Engineer: A loop phenylalanine stands out among the small residues at this site on our target, cytochrome c from Pigmentiphaga.

The target sequence is: MMFKPLIALFALAIPYAAQAQESGASLYQKNCLACHQAKGQGIPGAFPALAGSAFVAGDRTELLATILKGRGGMPAFAGSMNDEQIAAVATYLRDDWNGKAGPVQSAQVAAVRKGGNAVQYSQSQARPNN

The starting minibinder, 65 residues long, is: PHSREEQIEILEGIADQYVGLMRMEIDILLYRNDLSGKERAEKFAALVIIAESYGETKEEIKALQ

Modelled complex:
């Protein structure tokens, strides 16, 4: 009679530590604050205010295109920030300094990044062949 | 030695000089089409340093008020 010992495999479920997404405030401090200043007030004559800004509070597509592609002396961030990071900083600008103008979702960033100009981002209306 | 009000006036003049420098650098970035990507990055890095100095100057003014 030969019994093979049952080797209990301890599956160490290493918890996949969810990498905490950096906050919109922290991303602003690292990428935007030097020019647009600590309270988003800008520098008159050099950098526009982001606090109290109809542009920031307005069309999400135009805001996101500006962040992704840059404008004049402002660099493009498409290569240095991912969609979740751009969504987080854009949400921070809109909610904290612009009267809760509403969040930006990473899917909206992705649509602007992919198409250059998001023709119409609606849920479930993605083109079938994309 | 300068009074607090004179110190604020001097610092505001320095802040205005930083704005002038930033506008010059911004105009170069806007109107020069012949800069390489590296040259544009270097000029933007200089612009960031000037903006940081402006911010520090404004904080110093606030501390005197």
């Amino acid at each position: 009679m030969m019994f093979k010992p049952l080797i209990a495999l301890f599956a160490l479920a290493i918890p996949y530590a969810a990498q905490a997404q950096e906050s919109g405030a922290s991303l602003y401090q690292k990428n935007c604050l030097a020019c647009h200043q600590a309270k988003g007030q800008g520098i008159p004559g050099a950098f526009p205010a982001l606090a109290g800004s109809a542009f920031v509070a307005g069309d999400r597509t135009e805001l996101l295109a500006t962040i992704l592609k840059g404008r004049g002396g402002m660099p493009a961030f498409a290569g240095s920030m991912n969609d979740e990071q751009i969504a987080a900083v854009a949400t921070y600008l809109r909610d904290d300094w612009n009267g809760k103008a509403g969040p930006v979702q990473s899917a909206q960033v992705a649509a602007v990044r992919k198409g250059g100009n998001a023709v119409q981002y609606s849920q479930s209306q993605a083109r079938p062949n994309n | 030695p300068h009074s607090r009000e004179e110190q604020i006036e001097i610092l505001e003049g320095i802040a205005d000089q930083y704005v002038g420098l930033m506008r010059m650098e911004i105009d170069i970035l806007l109107y020069r089409n012949d800069l390489s990507g590296k040259e544009r990055a270097e000029k933007f890095a200089a612009l960031v340093i000037i903006a940081e100095s402006y911010g520090e100057t404004k904080e110093e003014i606030k501390a005197l008020q």

How do they meet?

Analyst: That residue, target Phe47, touches binder Met22 and Ile26 on helix 1 and Leu47 on helix 2. The site is mostly loops, with target Ala34 and Cys35 in a helix. Every structure and outcome here is a computer prediction, with nothing measured.

Engineer: Binder Met22 rests against target Ile43, Ala46 and Phe47. Is binding diminished in the M22I mutant?

Analyst: No, predicted binding is about the same, and the starting design remains the reference, our best so far. Isoleucine keeps Ala46 and Phe47 but loses Ile43, the pose shifts, and binder Leu29 leaves target Gly73. A shorter hydrophobic side chain seems adequate here.

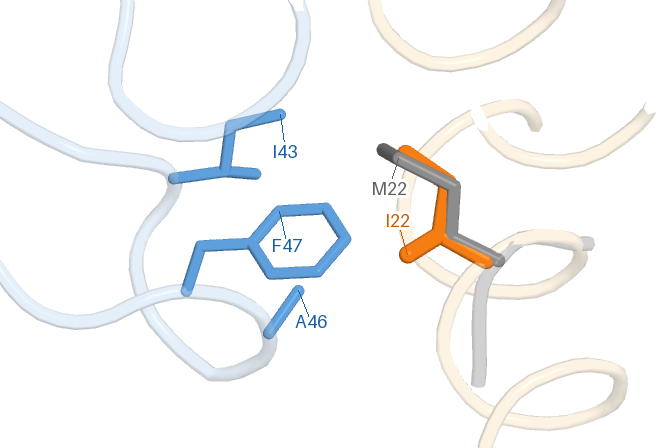
M22I near target Ile43, Ala46 and Phe47, with the old binder laid onto the new pose, the old side chain gray, the new one orange and target residues blue. In every panel, a dashed line is a polar contact in that particular model; the discussion ignores those that don't recur across predictions.

Engineer: On helix 1, Arg23 touches target Gly45 and hydrogen-bonds to its backbone, while Leu29 meets target Gly73. Is binding better after R23I/L29G, or not?

Analyst: It's predicted to be worse, and the mutant has no reliable placement. Isoleucine cannot make that side-chain hydrogen bond, and glycine may loosen the helix, so either change could be responsible.

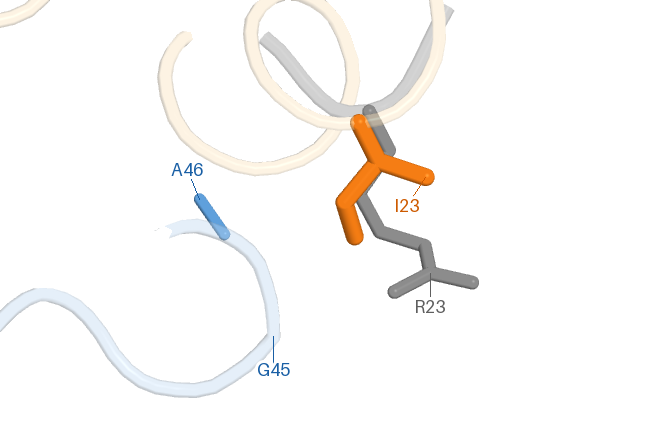
R23I laid onto the earlier pose, beside target Gly45 and Ala46.

Engineer: Tyr54, on helix 2, lies against target Gln37 and Ile43. Does Y54I make the binder stick better?

Analyst: No, it makes modelled binding worse. No clear pose emerges, but isoleucine probably lacks the reach and flat face that let tyrosine cover those loop residues.

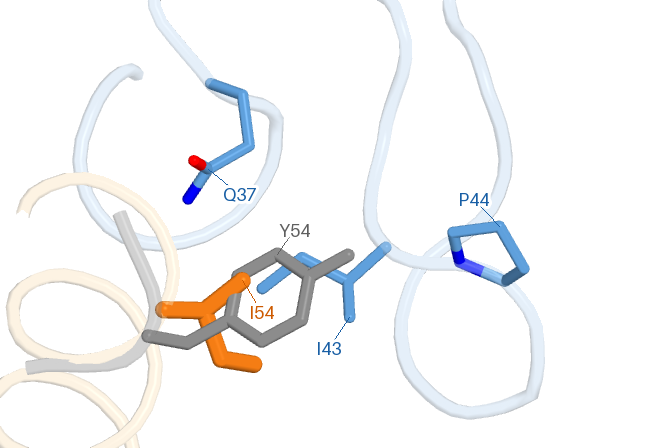
Y54I laid onto the earlier pose, with target Gln37, Ile43 and Pro44.

Engineer: Ile50, on helix 2, has no consistent target contact. Is binding diminished in the I50L mutant?

Analyst: No, it is predicted to be enhanced, and this becomes the reference. Leu50 has no consistent contact either, but binder Phe44 gains target Met74, while binder Leu29 loses target Gly73. Leucine favors helices more than isoleucine does, so it may help indirectly by settling helix 2.

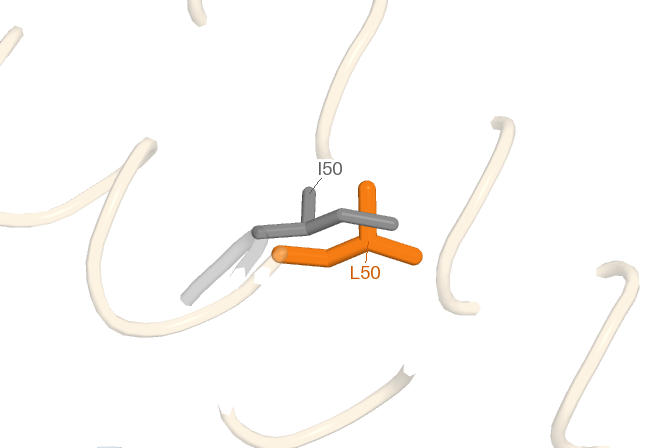
I50L, with no target residue close enough to draw.

Engineer: Glu12, on helix 1, also lacks a regular partner on the target. Is binding better after E12K, or not?

Analyst: Not better; it is essentially unchanged in the prediction, so the reference stays. The pose differs, but Lys12 finds no partner either, which may be why reversing the charge matters little.

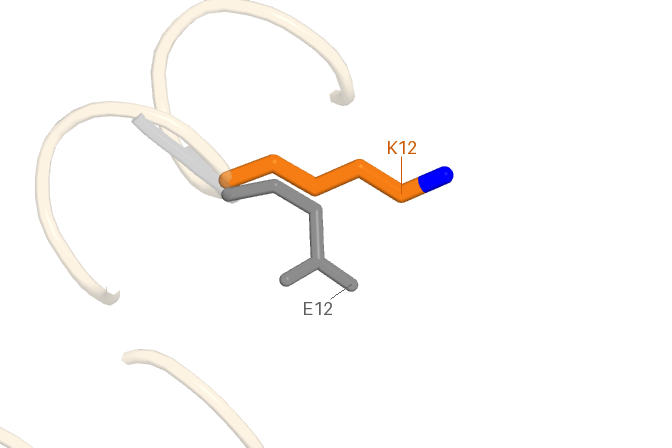
E12K, with the old binder laid onto the new pose and no target residue within drawing range.

Engineer: Glu52, on helix 2, sits against target Ala34. Does E52N make the binder stick better?

Analyst: Yes, it improves predicted binding and joins I50L in the reference. Asn52 only grazes Ala34, so the contacts don't explain the gain. Possibly a shorter, neutral side chain is easier to accommodate beside that nonpolar residue.

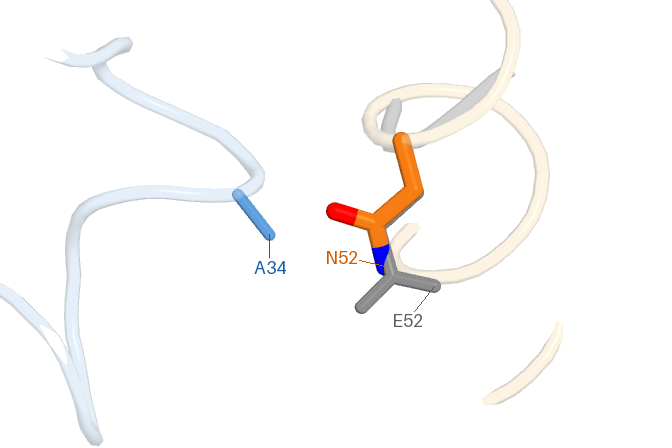
E52N beside target Ala34.

Engineer: Binder Ile26 now touches target Ala46, Phe47 and Gly73, and Phe44 on helix 2 covers target Gly73, Met74 and Pro75. Is binding diminished in I26Y/F44L?

Analyst: Yes, greatly diminished in the prediction, with no dependable pose. Tyrosine may crowd the center of the site, and leucine may cover the loop less fully, but their effects can't be separated.

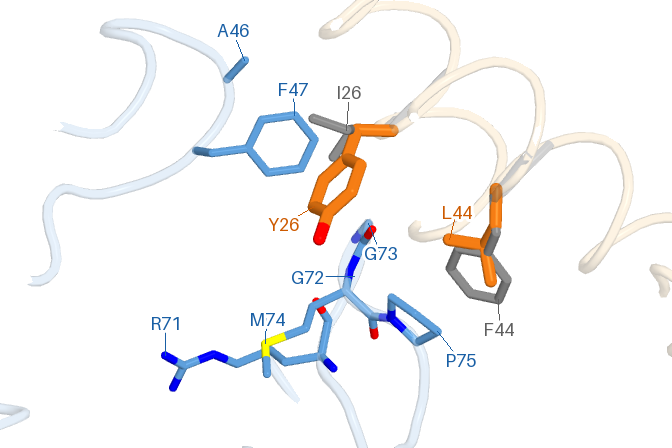
I26Y/F44L laid onto the earlier pose, with target Ala46, Phe47 and Arg71 through Pro75.

Engineer: Take binder Ile26 alone, with those same contacts. Is binding better after I26S, or not?

Analyst: It's computed to be far worse, and the binder's placement becomes uncertain. Small, polar serine probably leaves a gap beside target Phe47 that isoleucine fills with hydrocarbon.

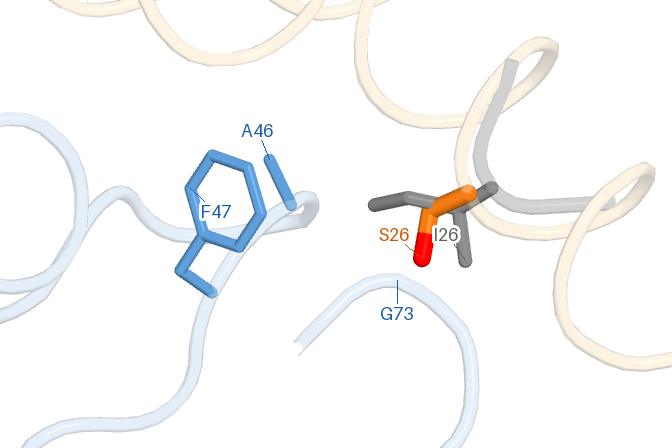
I26S with target Ala46, Phe47 and Gly73.

Engineer: On helix 1, Val19 rests on target Gly45, and Leu29 just brushes target Gly72 and Gly73. Does V19T/L29E make the binder stick better?

Analyst: No, expected binding is much worse, with no settled pose. Both changes put polar groups where nonpolar ones face the glycines, which may carry a cost in shedding water. Neither can be blamed alone.

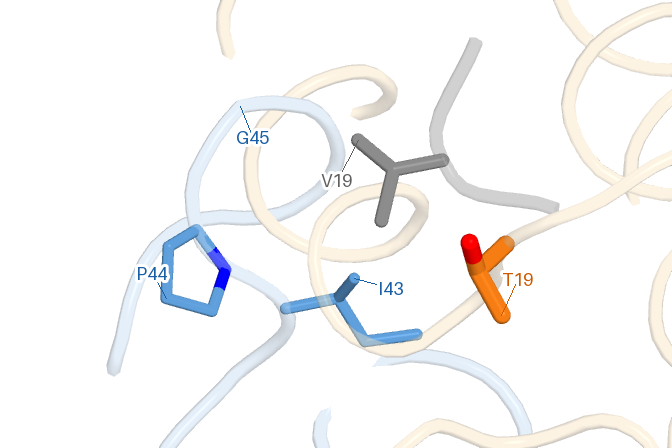
V19T laid onto the earlier pose, near target Ile43, Pro44 and Gly45.

Engineer: Binder Arg23 touches target Gly45, and binder Leu47 meets target Phe47 and Gly73. Is binding diminished in R23K/L47F?

Analyst: Yes, predicted binding falls sharply, and no trustworthy arrangement appears. Lysine preserves the charge, so one suspicion is that the new ring crowds target Phe47, though losing arginine's broad tip could matter too.

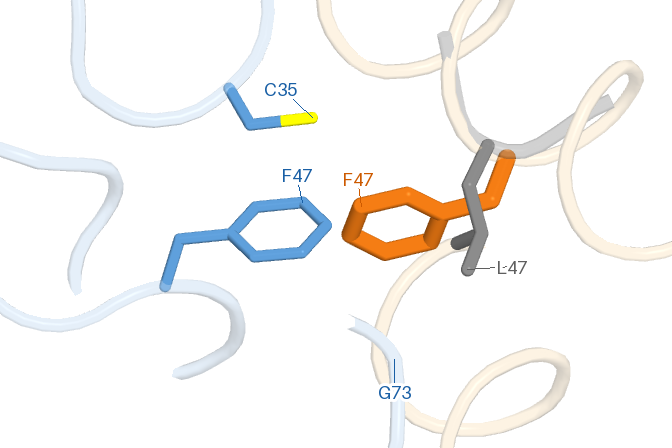
Binder L47F laid onto the earlier pose, with target Cys35, Phe47 and Gly73.

Engineer: Binder Phe44 covers target Gly73 through Pro75, and Ala51, further along helix 2, touches target Cys35. Is binding better after F44Y/A51V, or not?

Analyst: It's far worse in the prediction, which leaves the pose unresolved. The added hydroxyl, the branched valine or both may overfill a close fit.

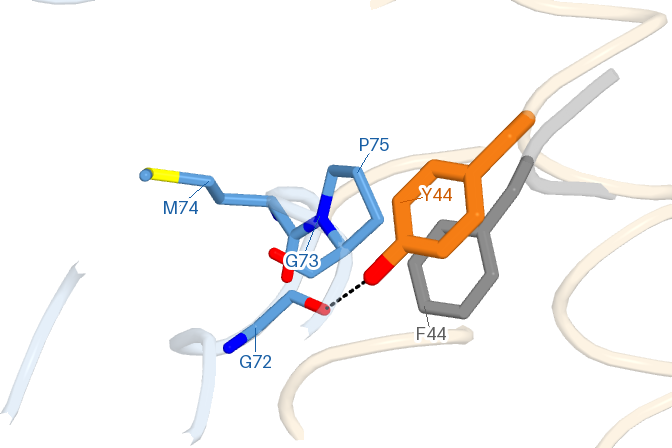
F44Y beside target Gly72, Gly73, Met74 and Pro75.

Engineer: Leu30 on helix 1 contacts target Gly72, and binder Tyr54 contacts target Gln37 and Ile43. Does L30T/Y54V make the binder stick better?

Analyst: No, it makes modelled binding much worse, without a clear placement. Loss of the tyrosine ring would fit the Y54I result, although threonine may add its own penalty.

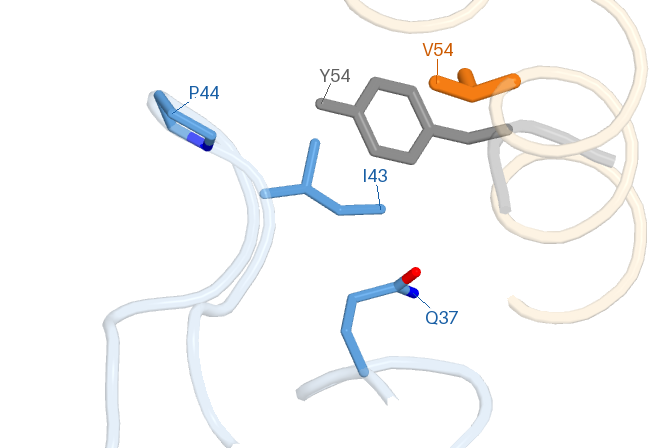
Y54V with target Gln37, Ile43 and Pro44.

Engineer: Consider binder Phe44 by itself, on target Gly73, Met74 and Pro75. Is binding diminished in the F44V mutant?

Analyst: Yes, the predicted loss is large, and no pose is convincing. Valine is probably too short to span the backbone and proline surface that the ring covers.

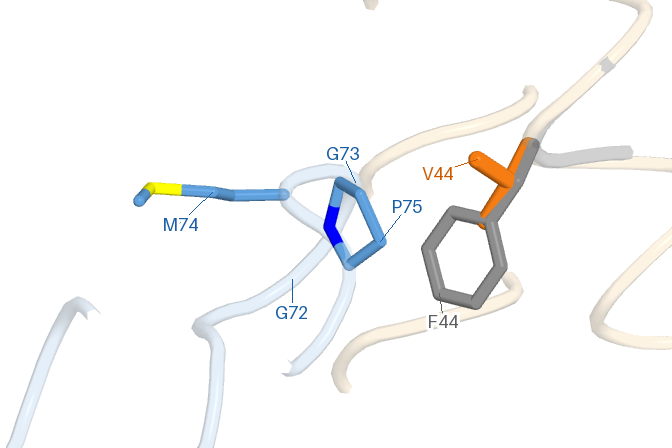
F44V beside target Gly72 through Pro75.

Engineer: And with a larger ring against those same three residues, is binding better after F44W, or not?

Analyst: It's predicted to be far worse. Trp44 keeps target Pro75 and reaches Cys35 but gives up Gly73 and Met74, and binder Leu47 also loses Gly73. Together with F44V, this suggests that the loop needs phenylalanine's particular size and shape.

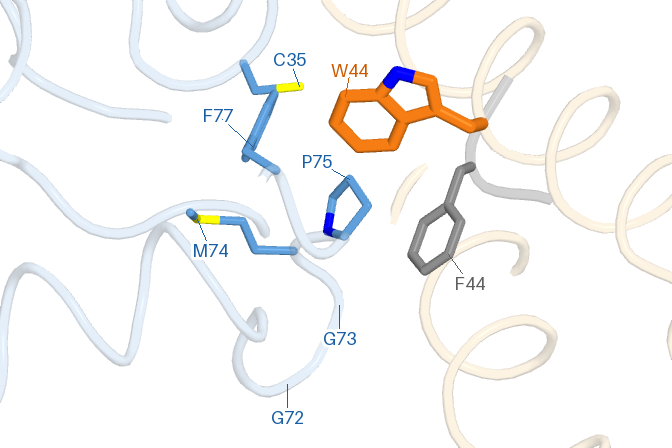
F44W with target Cys35, Gly72 through Pro75, and Phe77.

Engineer: Val48, on helix 2, only skims target Ala34. Does V48A make the binder stick better?

Analyst: No, it makes computed binding worse. Ala48 has faint contact with target Ala34 and Cys35, which doesn't explain the loss. Valine may support neighboring binder side chains.

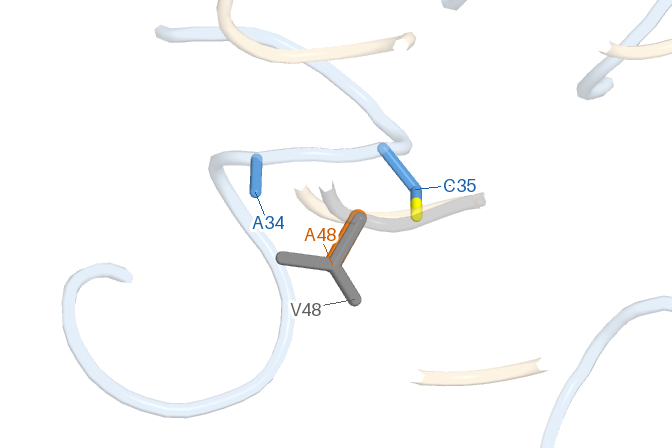
V48A near target Ala34 and Cys35.

Engineer: Binder Leu30 lies on target Gly72, and Gly55 on helix 2 scarcely reaches target Gln37. Is binding diminished in L30R/G55A?

Analyst: No, predicted binding is enhanced, and both changes enter the reference. Arg30 keeps the Gly72 contact and hydrogen-bonds to the backbone of target Asn129, while Ala55 still only brushes Gln37. The new bond may help, as may a helix steadied by alanine, so the credit stays with the pair.

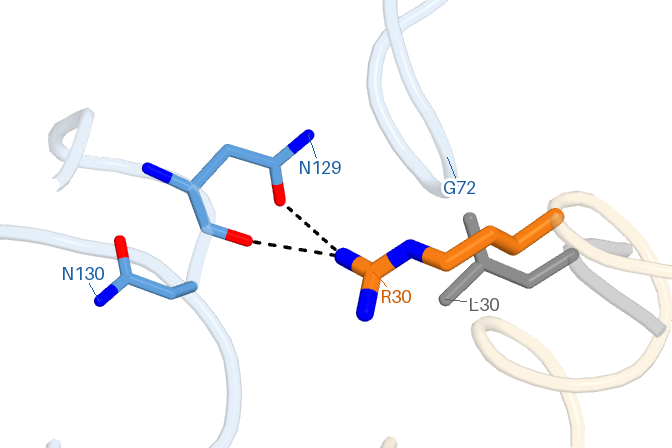
L30R with target Gly72, Asn129 and Asn130.

Engineer: Binder Val19 touches target Gly45, and binder Ala51 touches target Cys35. Is binding better after V19L/A51W, or not?

Analyst: It's expected to be much worse, and the complex has no reliable arrangement. Tryptophan probably cannot fit where alanine meets Cys35. That would agree with F44Y/A51V, but both mutants carry a second change.

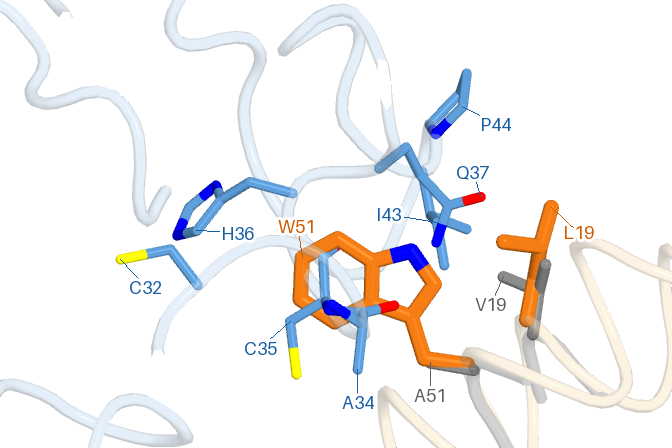
V19L/A51W laid onto the earlier pose, with target residues including Cys35, His36, Gln37 and Ile43.

Engineer: Ile28, on helix 1, makes no lasting target contact. Does I28E make the binder stick better?

Analyst: No, predicted binding stays roughly where it is, and the reference holds. Glu28 doesn't engage the target either, so its charge probably remains in water.

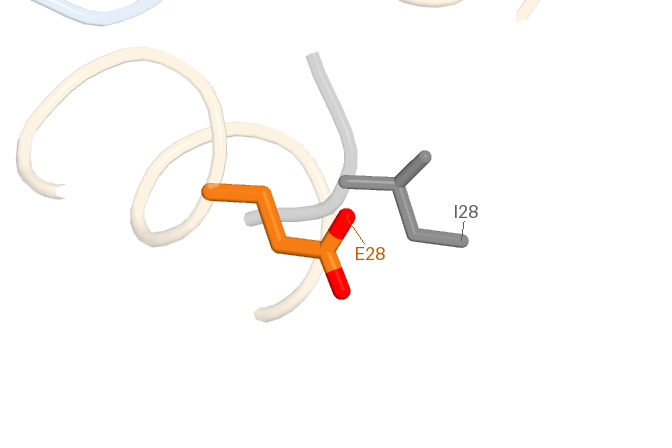
I28E, with no target residue near enough to show.

Engineer: Which design comes out best overall?

Analyst: The one carrying L30R/I50L/E52N/G55A. It is predicted to bind far better than the start, with a confidently modelled interface.

Its sequence is: PHSREEQIEILEGIADQYVGLMRMEIDILRYRNDLSGKERAEKFAALVILANSYAETKEEIKALQ

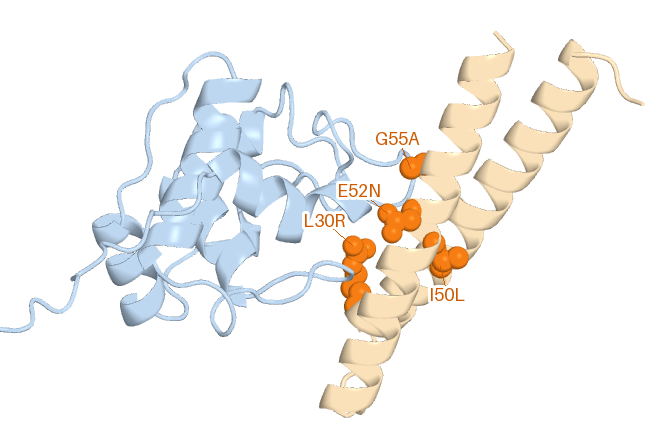
The whole final complex, with the target pale blue, the binder pale orange and side chains that differ from the start as orange spheres.

Engineer: What does this target want from a binder?

Analyst: The predictions favor closely sized nonpolar side chains against its loops. Single changes make the clearest case for three binder residues: hydrophobic Ile26 against target Ala46, Phe47 and Gly73, the Phe44 ring across target Gly73 through Pro75, and aromatic Tyr54 on target Ile43.

Binder Leu47 on target Phe47, small Ala51 on target Cys35, and Val19 and Arg23 on target Gly45 also look worth keeping, though that evidence comes from paired changes. Binder position 22 accepts methionine or isoleucine. Around this core, the predictions favor binder Val48, Leu50 and neutral Asn52, plus Ala55 paired with an Arg30 that reaches the target's backbone.

They argue against serine at binder position 26, valine or tryptophan at 44 and short branched residues at 54, and less certainly against extra bulk at 47 or 51. Changing the charge at 12 or 28, outside the interface, brings no predicted gain.